The target was a bacterial XRE family transcriptional regulator.

Target sequence: MGSAISSVTFRRAAENLRVRAMLMAAVVKYIRQEEMTQAEAALKLGVSQPRISDLMRGKIDVFSVDTLIAMLARAGLKVKIQITKTKVPRIPCGTFSLPRCDFLPLDGGGQVQYH

Starting minibinder sequence: PSEEEEEEISNFMEDMMELIEFFMDNGLFSEEQAANFLINIIKIILKFFGNSPRVKRLIKKLIRRFKRLLRRRRQ

The predicted pose of the binder on its target:
Amino acid sequence: MGSAISSVTFRRAAENLRVRAMLMAAVVKYIRQEEMTQAEAALKLGVSQPRISDLMRGKIDVFSVDTLIAMLARAGLKVKIQITKTKVPRIPCGTFSLPRCDFLPLDGGGQVQYH
Amino acid sequence: PSEEEEEEISNFMEDMMELIEFFMDNGLFSEEQAANFLINIIKIILKFFGNSPRVKRLIKKLIRRFKRLLRRRRQ
């Protein structure tokens, strides 16, 4: 009982860390490509200079996903999200009840429901 | 932790080591950044599974793999 709840909350924390790491790496790449000082980066990205120092040192625990997205937005960078499934049994696509080949159902001759 | 939990920890550790290696190969992580990221990986494992002898063993394995990664990159 507690194991199942811990597993879900663990997976959430693990994915949150993964997403934050990817976003942080993108901000670091931007700063390096623009050849900014930490002071310039702080001004451009709308955060304090100590936060830029934390970012460049990899102190990921002080950053939220929201903060990192805001920094990317101020840099003029768009975030594209790709969601994939872990390994699952194959499910035939385009069969009768529920086509599940991608994120959105096929419209093979008609509109499918929104959900 | 149960056998399922140990497998979940091991999969997490493997996924994270692949991510660290990818970022370092692409110049996105310095050694300091990778070490700080590893600390956060360990924090999550300890938060959800505690500090039992089995968890300590898994963490030691993770640290050894990280040290090997750093040695290989220094050549």
């Amino acid at each position: 009982m507690g194991s199942a709840i811990s597993s879900v909350t663990f997976r959430r924390a693990a994915e949150n860390l993964r997403v934050r790491a990817m976003l942080m790496a993108a901000v670091v790449k931007y700063i390096r490509q623009e050849e900014m000082t930490q002071a310039e980066a702080a001004l451009k990205l709308g955060v304090s200079q100590p936060r830029i120092s934390d970012l460049m040192r990899g102190k990921i625990d002080v950053f939220s996903v929201d903060t990192l997205i805001a920094m990317l937005a101020r840099a003029g960078l768009k975030v594209k999200i790709q969601i994939t499934k872990t390994k699952v049994p194959r499910i035939p696509c385009g069969t009768f009840s529920l086509p599940r080949c991608d994120f959105l159902p096929l419209d093979g001759g008609g509109q499918v429901q929104y959900h | 932790p149960s056998e399922e939990e140990e497998e979940e920890i091991s999969n997490f550790m493997e996924d994270m080591m692949e991510l660290i290696e990818f970022f370092m190969d692409n110049g996105l992580f310095s050694e300091e950044q990778a070490a700080n990221f590893l600390i956060n990986i360990i924090k999550i494992i300890l938060k959800f599974f505690g500090n039992s002898p089995r968890v300590k063993r898994l963490i030691k394995k993770l640290i050894r793999r990280f040290k090997r990664l750093l040695r290989r990159r220094r050549q």

Nothing here was measured at the bench; all structures and outcomes are computational predictions.

The first mutant combined M16K and K43Y. In the starting binder, Met16 of helix 1 lay against the target's Arg18, and Lys43 of helix 2 formed a salt bridge with the target's Asp61. The pair was predicted to destabilize the complex severely and was discarded. Lys16 put a positive charge beside Arg18, Tyr43 found no lasting partner, and the binder shifted, its Phe29 losing contact with target Met24. Charge repulsion and the broken salt bridge were both plausible causes.

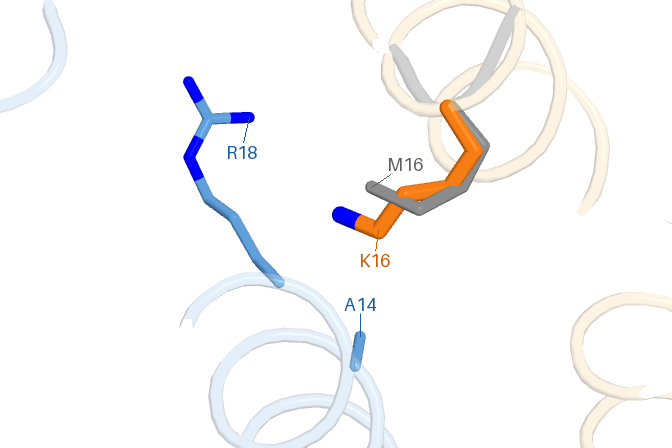
M16K near target Ala14 and Arg18 (blue), with the old side chain (gray) superimposed on the pose of the new one (orange). These views use one predicted model apiece and draw its polar contacts as dashes; the text goes by what most predictions agree on, which may be fewer bonds.

E5D and L28I came next. The binder's Glu5 only grazed target Ser3, while Leu28, in the loop after helix 1, rested on target Ala25 and Lys29. The prediction was neutral, so the starting design remained the running best. Asp5 made no steady contact. Ile28 kept both neighbors and added target Val28 and a backbone hydrogen bond to Arg32, without evident benefit.

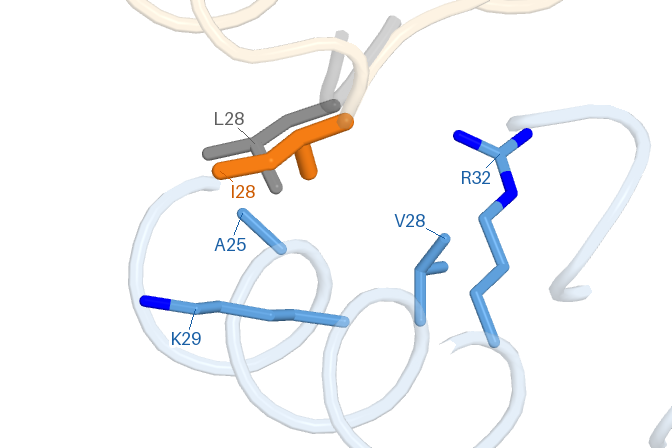
L28I with target Ala25, Val28, Lys29 and Arg32.

The single replacement N40A shortened a helix 2 side chain that leaned on the target's Ile60. It was predicted to stabilize the complex, and this mutant became the running best. Ala40 only brushed target Leu17, Ile60 and Asp61, so added packing could hardly explain the gain. More likely, it helped to remove a polar amide from a partly nonpolar site, and alanine also favors a helix more than asparagine does.

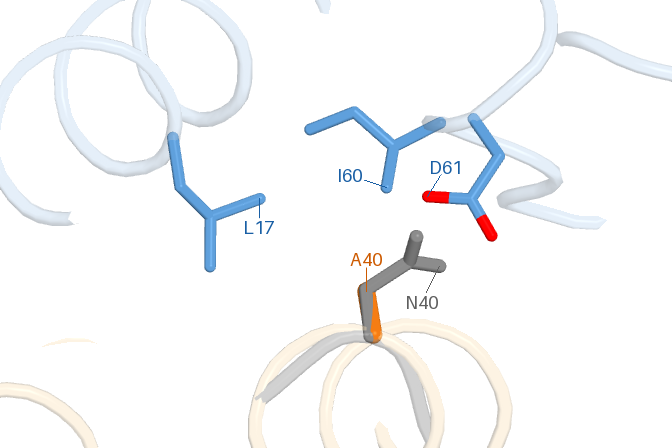
N40A, old binder overlaid on the new pose, with target Leu17, Ile60 and Asp61.

On this background, F12L and I44K altered two hydrophobic binder residues. Phe12 had touched target Phe10 and Ala14, and Ile44 had touched Phe10, Ala13 and Leu17. The model predicted a strongly deleterious effect, and neither was kept. Both new side chains packed only against Phe10, and Lys44 came close to the target's Arg20. A charge placed on a nonpolar patch near a like charge was probably costly, although the smaller residue at position 12 may have contributed.

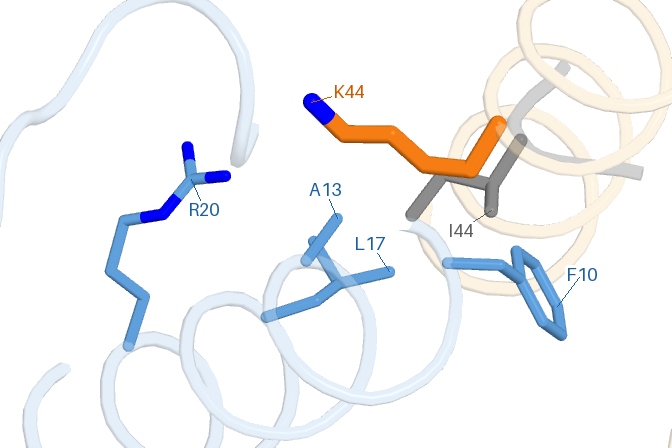
I44K with target Phe10, Ala13, Leu17 and Arg20.

Another mutant paired I44V with R73L. The binder's Ile44 spanned target Phe10, Ala13 and Leu17, whereas Arg73, in helix 3, had no regular contact with the target. Predicted to be beneficial, both replacements entered the running best. Val44 retained only Phe10, and Leu73 stayed out of the interface. Elsewhere, binder Phe29 reached target Ala25, and binder Glu32 lost its salt bridge to Arg57. These contacts did not clearly account for the gain, and neither replacement could be credited alone.

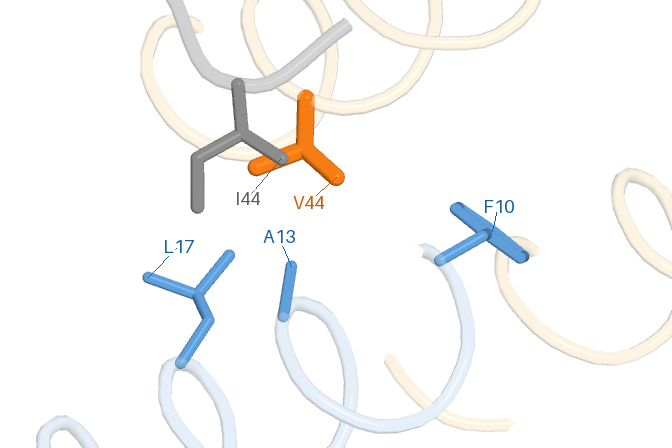
I44V with target Phe10, Ala13 and Leu17.

Q33M replaced a helix 2 glutamine that hydrogen-bonded to the target's Arg32 and Met56 backbone and lay along Met56, Arg57 and Gly58. Predicted stability hardly moved, and Gln33 was retained. Methionine gave up the hydrogen bonds but preserved the packing and extended it to target Val28, perhaps trading polar interactions for nonpolar ones of similar worth.

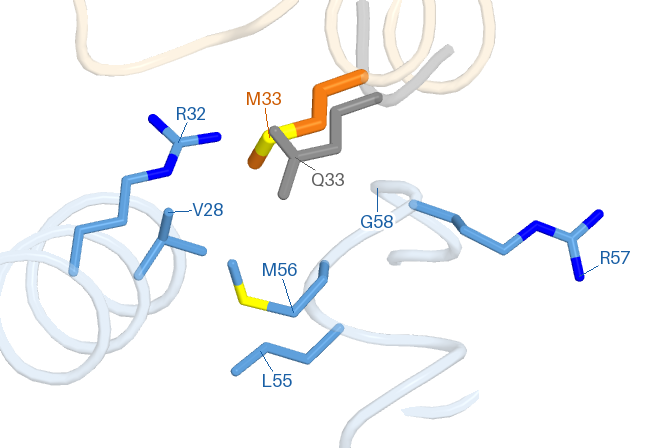
Q33M among target Val28, Arg32, Met56, Arg57 and Gly58.

Two loop replacements, G27W and S30M, were then made together. The backbone of binder Gly27 was hydrogen-bonded to target Arg32, which Ser30 touched lightly. This mutant was predicted to destabilize the complex and was set aside. The larger side chains gained no contacts, and although the backbone bond survived, binder Gln33 lost its own bond to Arg32. The loop may have accommodated the added bulk, or the loss of a flexible glycine, poorly.

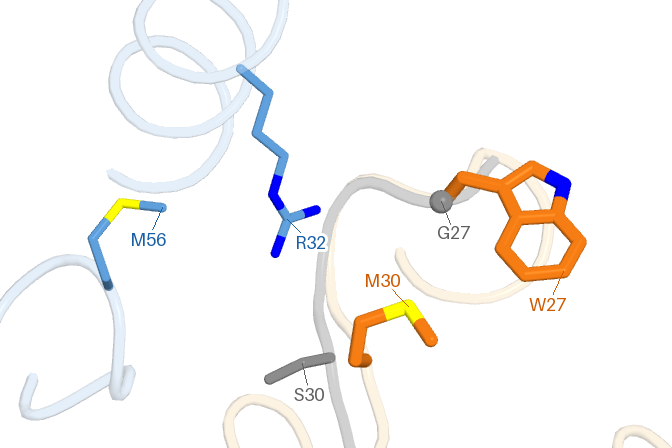
G27W and S30M with target Arg32 and Met56.

K43R exchanged one basic residue for another where the binder formed a salt bridge with target Asp61. The replacement was predicted to be neutral and was not adopted. Arg43 made the same bridge, suggesting that either positive side chain could serve.

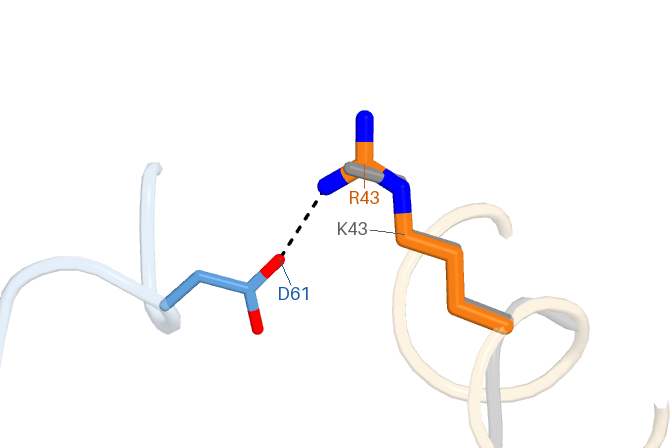
K43R opposite target Asp61.

L28I was tried again, now with F37L. In the running best, Leu28 contacted target Lys29 and made a backbone hydrogen bond to Arg32, while Phe37 of helix 2 sat against target Leu17, Ala21 and Ile60. Together the replacements were predicted to stabilize the complex, and both were carried forward. Ile28 added Ala25, and Leu37 let go of Ile60. The binder's Met16 and Ala40 settled against Leu17, though its Asp15 lost a salt bridge to target Arg18. A smaller residue at 37 may have let the helices fit more closely. The earlier neutral mutant containing L28I was consistent with this, but F37L was never examined alone.

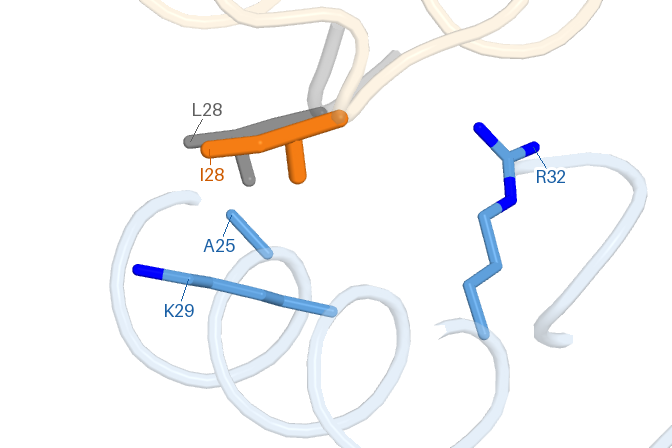
L28I with target Ala25, Lys29 and Arg32.

S30D put an acid in the binder's loop, where serine had only skimmed target Arg32. No appreciable change in stability was predicted, and the running best stood. Asp30 did form a salt bridge with Arg32, while binder Leu37 lost contact with target Leu17. Surface salt bridges often yield little because both charges are already well solvated by water, which may have applied here.

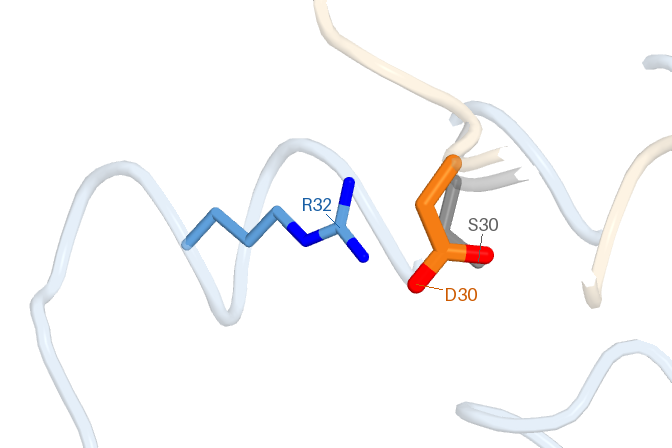
S30D beside target Arg32, with the old binder overlaid on the new pose.

In helix 1, E8D shortened a glutamate that hydrogen-bonded to target Ser7 and formed a salt bridge with Arg11. The predicted effect was neutral, so Glu8 stayed. Aspartate lost the hydrogen bond but kept the bridge and touched target Phe10. The binder's Glu4 also paired with Arg11, and its Ile9 and Phe12 reached Phe10 and Leu17, respectively. These gains and losses apparently balanced.

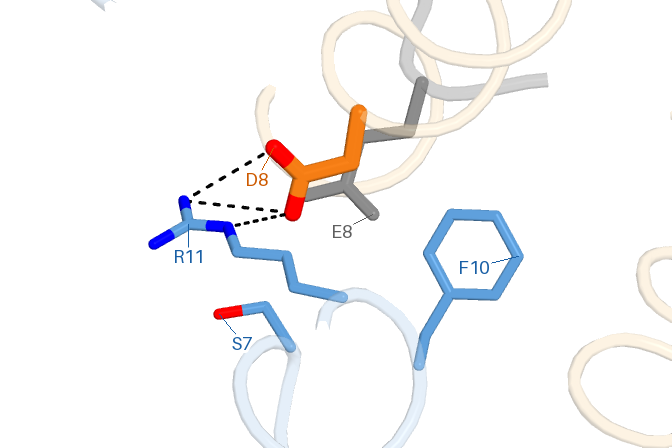
E8D with target Ser7, Phe10 and Arg11.

D25E in helix 1 and K67R in helix 3 changed binder residues that had no persistent contact with the target. They were predicted neither to stabilize nor to destabilize the complex and were dropped. The new residues preserved the charges and also made no steady contact, which probably explained the result.

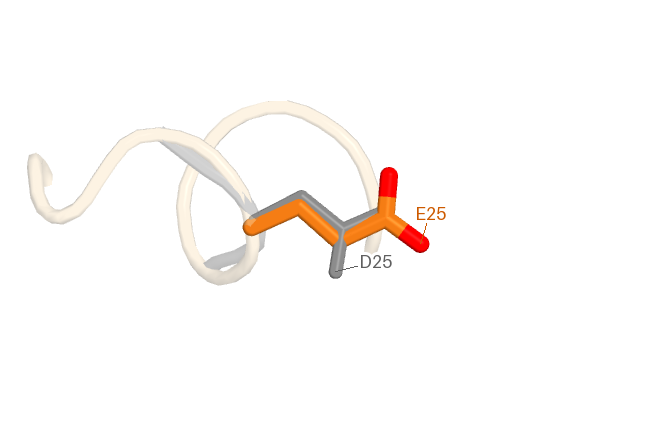
D25E, old binder overlaid on the new pose, with no target residue near enough to draw.

The next mutant carried S30H and N36S. Binder Ser30 lay just within reach of target Arg32, and Asn36 hydrogen-bonded to the backbone of target Arg57 while touching Gly58 and Lys59. The combination was predicted to be neutral and was not retained. His30 packed against Arg32, and Ser36 kept the backbone bond but lost Lys59. Among other adjustments, binder Gly27 and Gln33 lost their hydrogen bonds to Arg32, possibly offsetting the new packing.

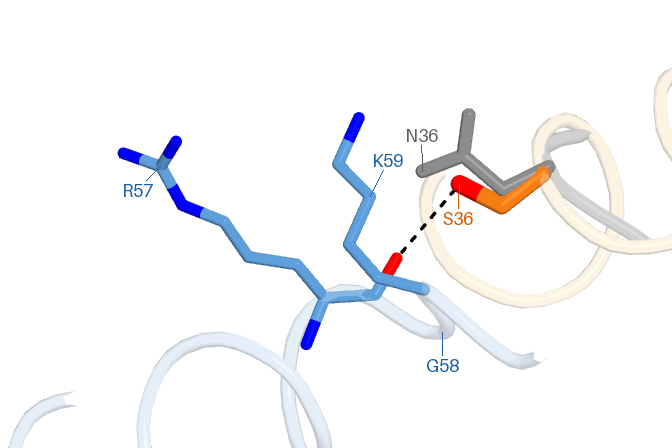
N36S with target Arg57, Gly58 and Lys59.

F12L returned alongside E32F. The binder's Phe12 rested on target Phe10 and Ala14, and Glu32 of helix 2 lay against target Arg57, their salt bridge being present again in this running best. A deleterious effect was predicted, and the mutant was rejected. Leu12 kept both partners, but Phe32 scarcely reached Arg57, and binder Leu37 and Ala40 both lost target Leu17. The missing salt bridge was a reasonable explanation, although F12L had now appeared in two unfavorable mutants and could not be cleared.

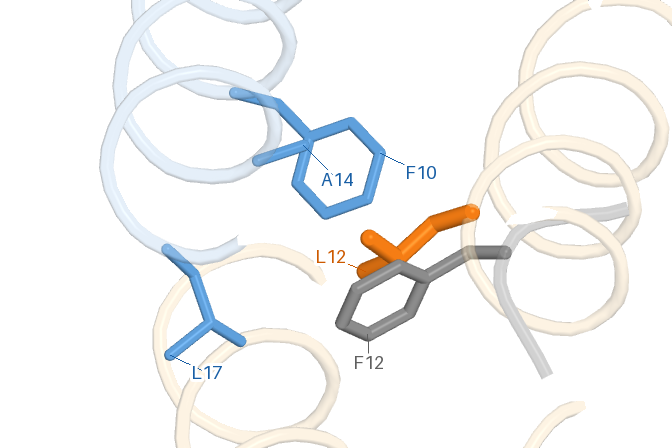
F12L with target Phe10, Ala14 and Leu17.

F23V and F48E removed two aromatic rings from the binder. Phe23 of helix 1 had covered target Ala21, Met22 and Ala25, and Phe48 of helix 2 had covered Thr9, Phe10 and Ala13. The predicted outcome was nevertheless neutral, leaving the running best unchanged. Val23 made only glancing contact with Ala25, while Glu48 still lay against Thr9 and Phe10. Several other contacts were lost, but new packing by binder Ile9, Leu19 and Ile28 may have compensated.

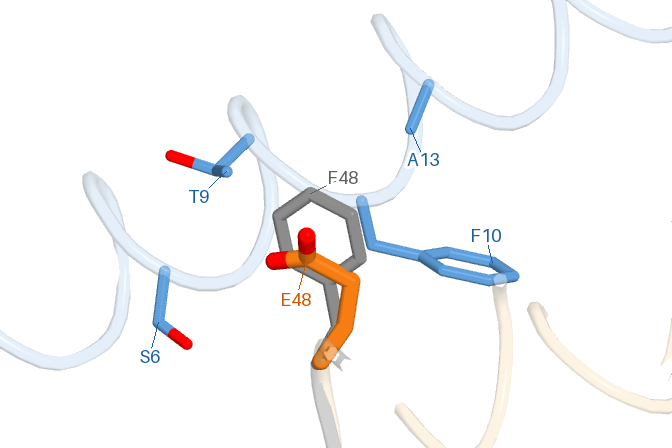
F48E, old binder overlaid on the new pose, with target Ser6, Thr9, Phe10 and Ala13.

F48H alone altered the binder ring that faced target Thr9, Phe10 and Ala13. The complex was predicted to be about as stable as before, and Phe48 was kept. Like glutamate, histidine held on to Thr9 and Phe10 and lost Ala13. This position therefore seemed not to require a hydrophobic side chain.

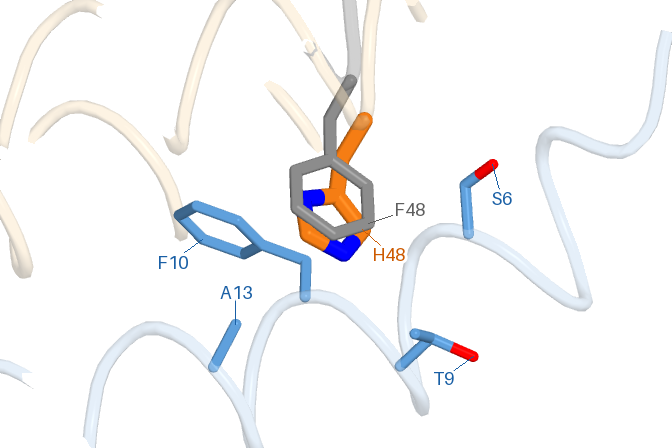
F48H with target Ser6, Thr9, Phe10 and Ala13.

E5S and F49V were made together. Binder Glu5 had marginal contact with target Ser3, and Phe49 of helix 2 leaned on target Phe10. Their joint effect was predicted to be neutral, and neither was carried forward. Ser5 had no steady partner, and Val49 still met Phe10. Binder Ile9 moved against Phe10 and Val44 against target Ala13, perhaps making up for the lost ring.

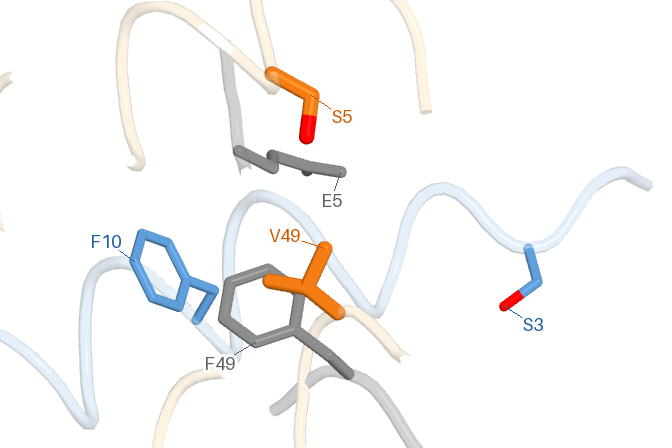
F49V and E5S with target Ser3 and Phe10.

Q33M was revisited on the newer running best, where Gln33 still hydrogen-bonded to target Arg32 and the Met56 backbone. Once more the prediction was neutral, and glutamine remained. Met33 lay against target Val28, Met56, Arg57 and Gly58, while binder Ile28 gained Val28 and Gly27 lost its bond to Arg32. Agreement across two backgrounds suggested that packing could substitute for the glutamine's hydrogen bonds.

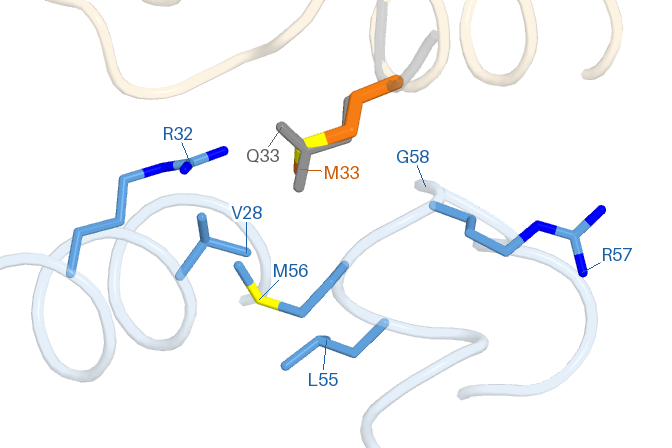
Q33M with target Val28, Arg32, Leu55, Met56, Arg57 and Gly58.

E8G was combined with F49W. Binder Glu8 had engaged target Ser7 and Arg11 through a hydrogen bond and a salt bridge, and Phe49 had contacted target Phe10. Predicted to leave stability essentially unchanged, this mutant did not displace the running best. Gly8 merely grazed Phe10, whereas Trp49 spread across target Ser6, Ser7 and Phe10, and binder Ile9 also met Phe10. Either the polar contacts of Glu8 mattered little or the added packing made up for them.

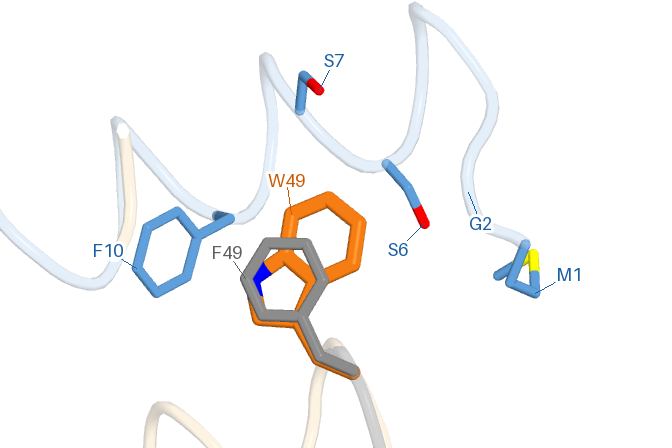
F49W with target Met1, Gly2, Ser6, Ser7 and Phe10.

The best design overall carried L28I, F37L, N40A, I44V and R73L. It was predicted to form a much more stable complex than the starting binder, and its interface was modelled with confidence.

Final sequence: PSEEEEEEISNFMEDMMELIEFFMDNGIFSEEQAANLLIAIIKVILKFFGNSPRVKRLIKKLIRRFKRLLRRLRQ

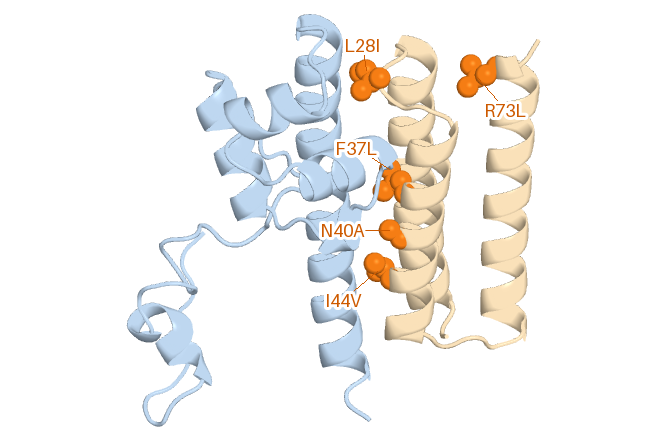
The final complex, with the target pale blue, the binder pale orange and side chains that differ from the start as orange spheres.

Taken together, the predictions favored a binder that covered the target's nonpolar stripe, from Phe10 through Leu17 to Ala25, with closely fitting hydrophobic side chains. Helix 1 supplied Phe12, Met16 and Leu19, and the loop supplied Ile28 and Phe29. On helix 2 the predictions favored modest size: every beneficial mutant included a smaller nonpolar residue there (Leu37, Ala40 or Val44), although only Ala40 was tested in isolation.

Around this core, the favored designs had complementary charges, with binder Glu32 facing target Arg57 and lysine or arginine at 43 facing target Asp61. Binder position 33 accepted glutamine or methionine, and positions 8, 23, 36, 48 and 49 tolerated the replacements tried, some only in pairs. An extra salt bridge from position 30 brought no predicted gain.

The replacements to avoid were all inferred from double mutants. The predictions disfavored lysine at binder positions 16 and 44, near the target's Arg18 and Arg20, as well as aromatic residues in place of the charges at 32 and 43, leucine in place of Phe12, and bulky residues at both 27 and 30 in the loop.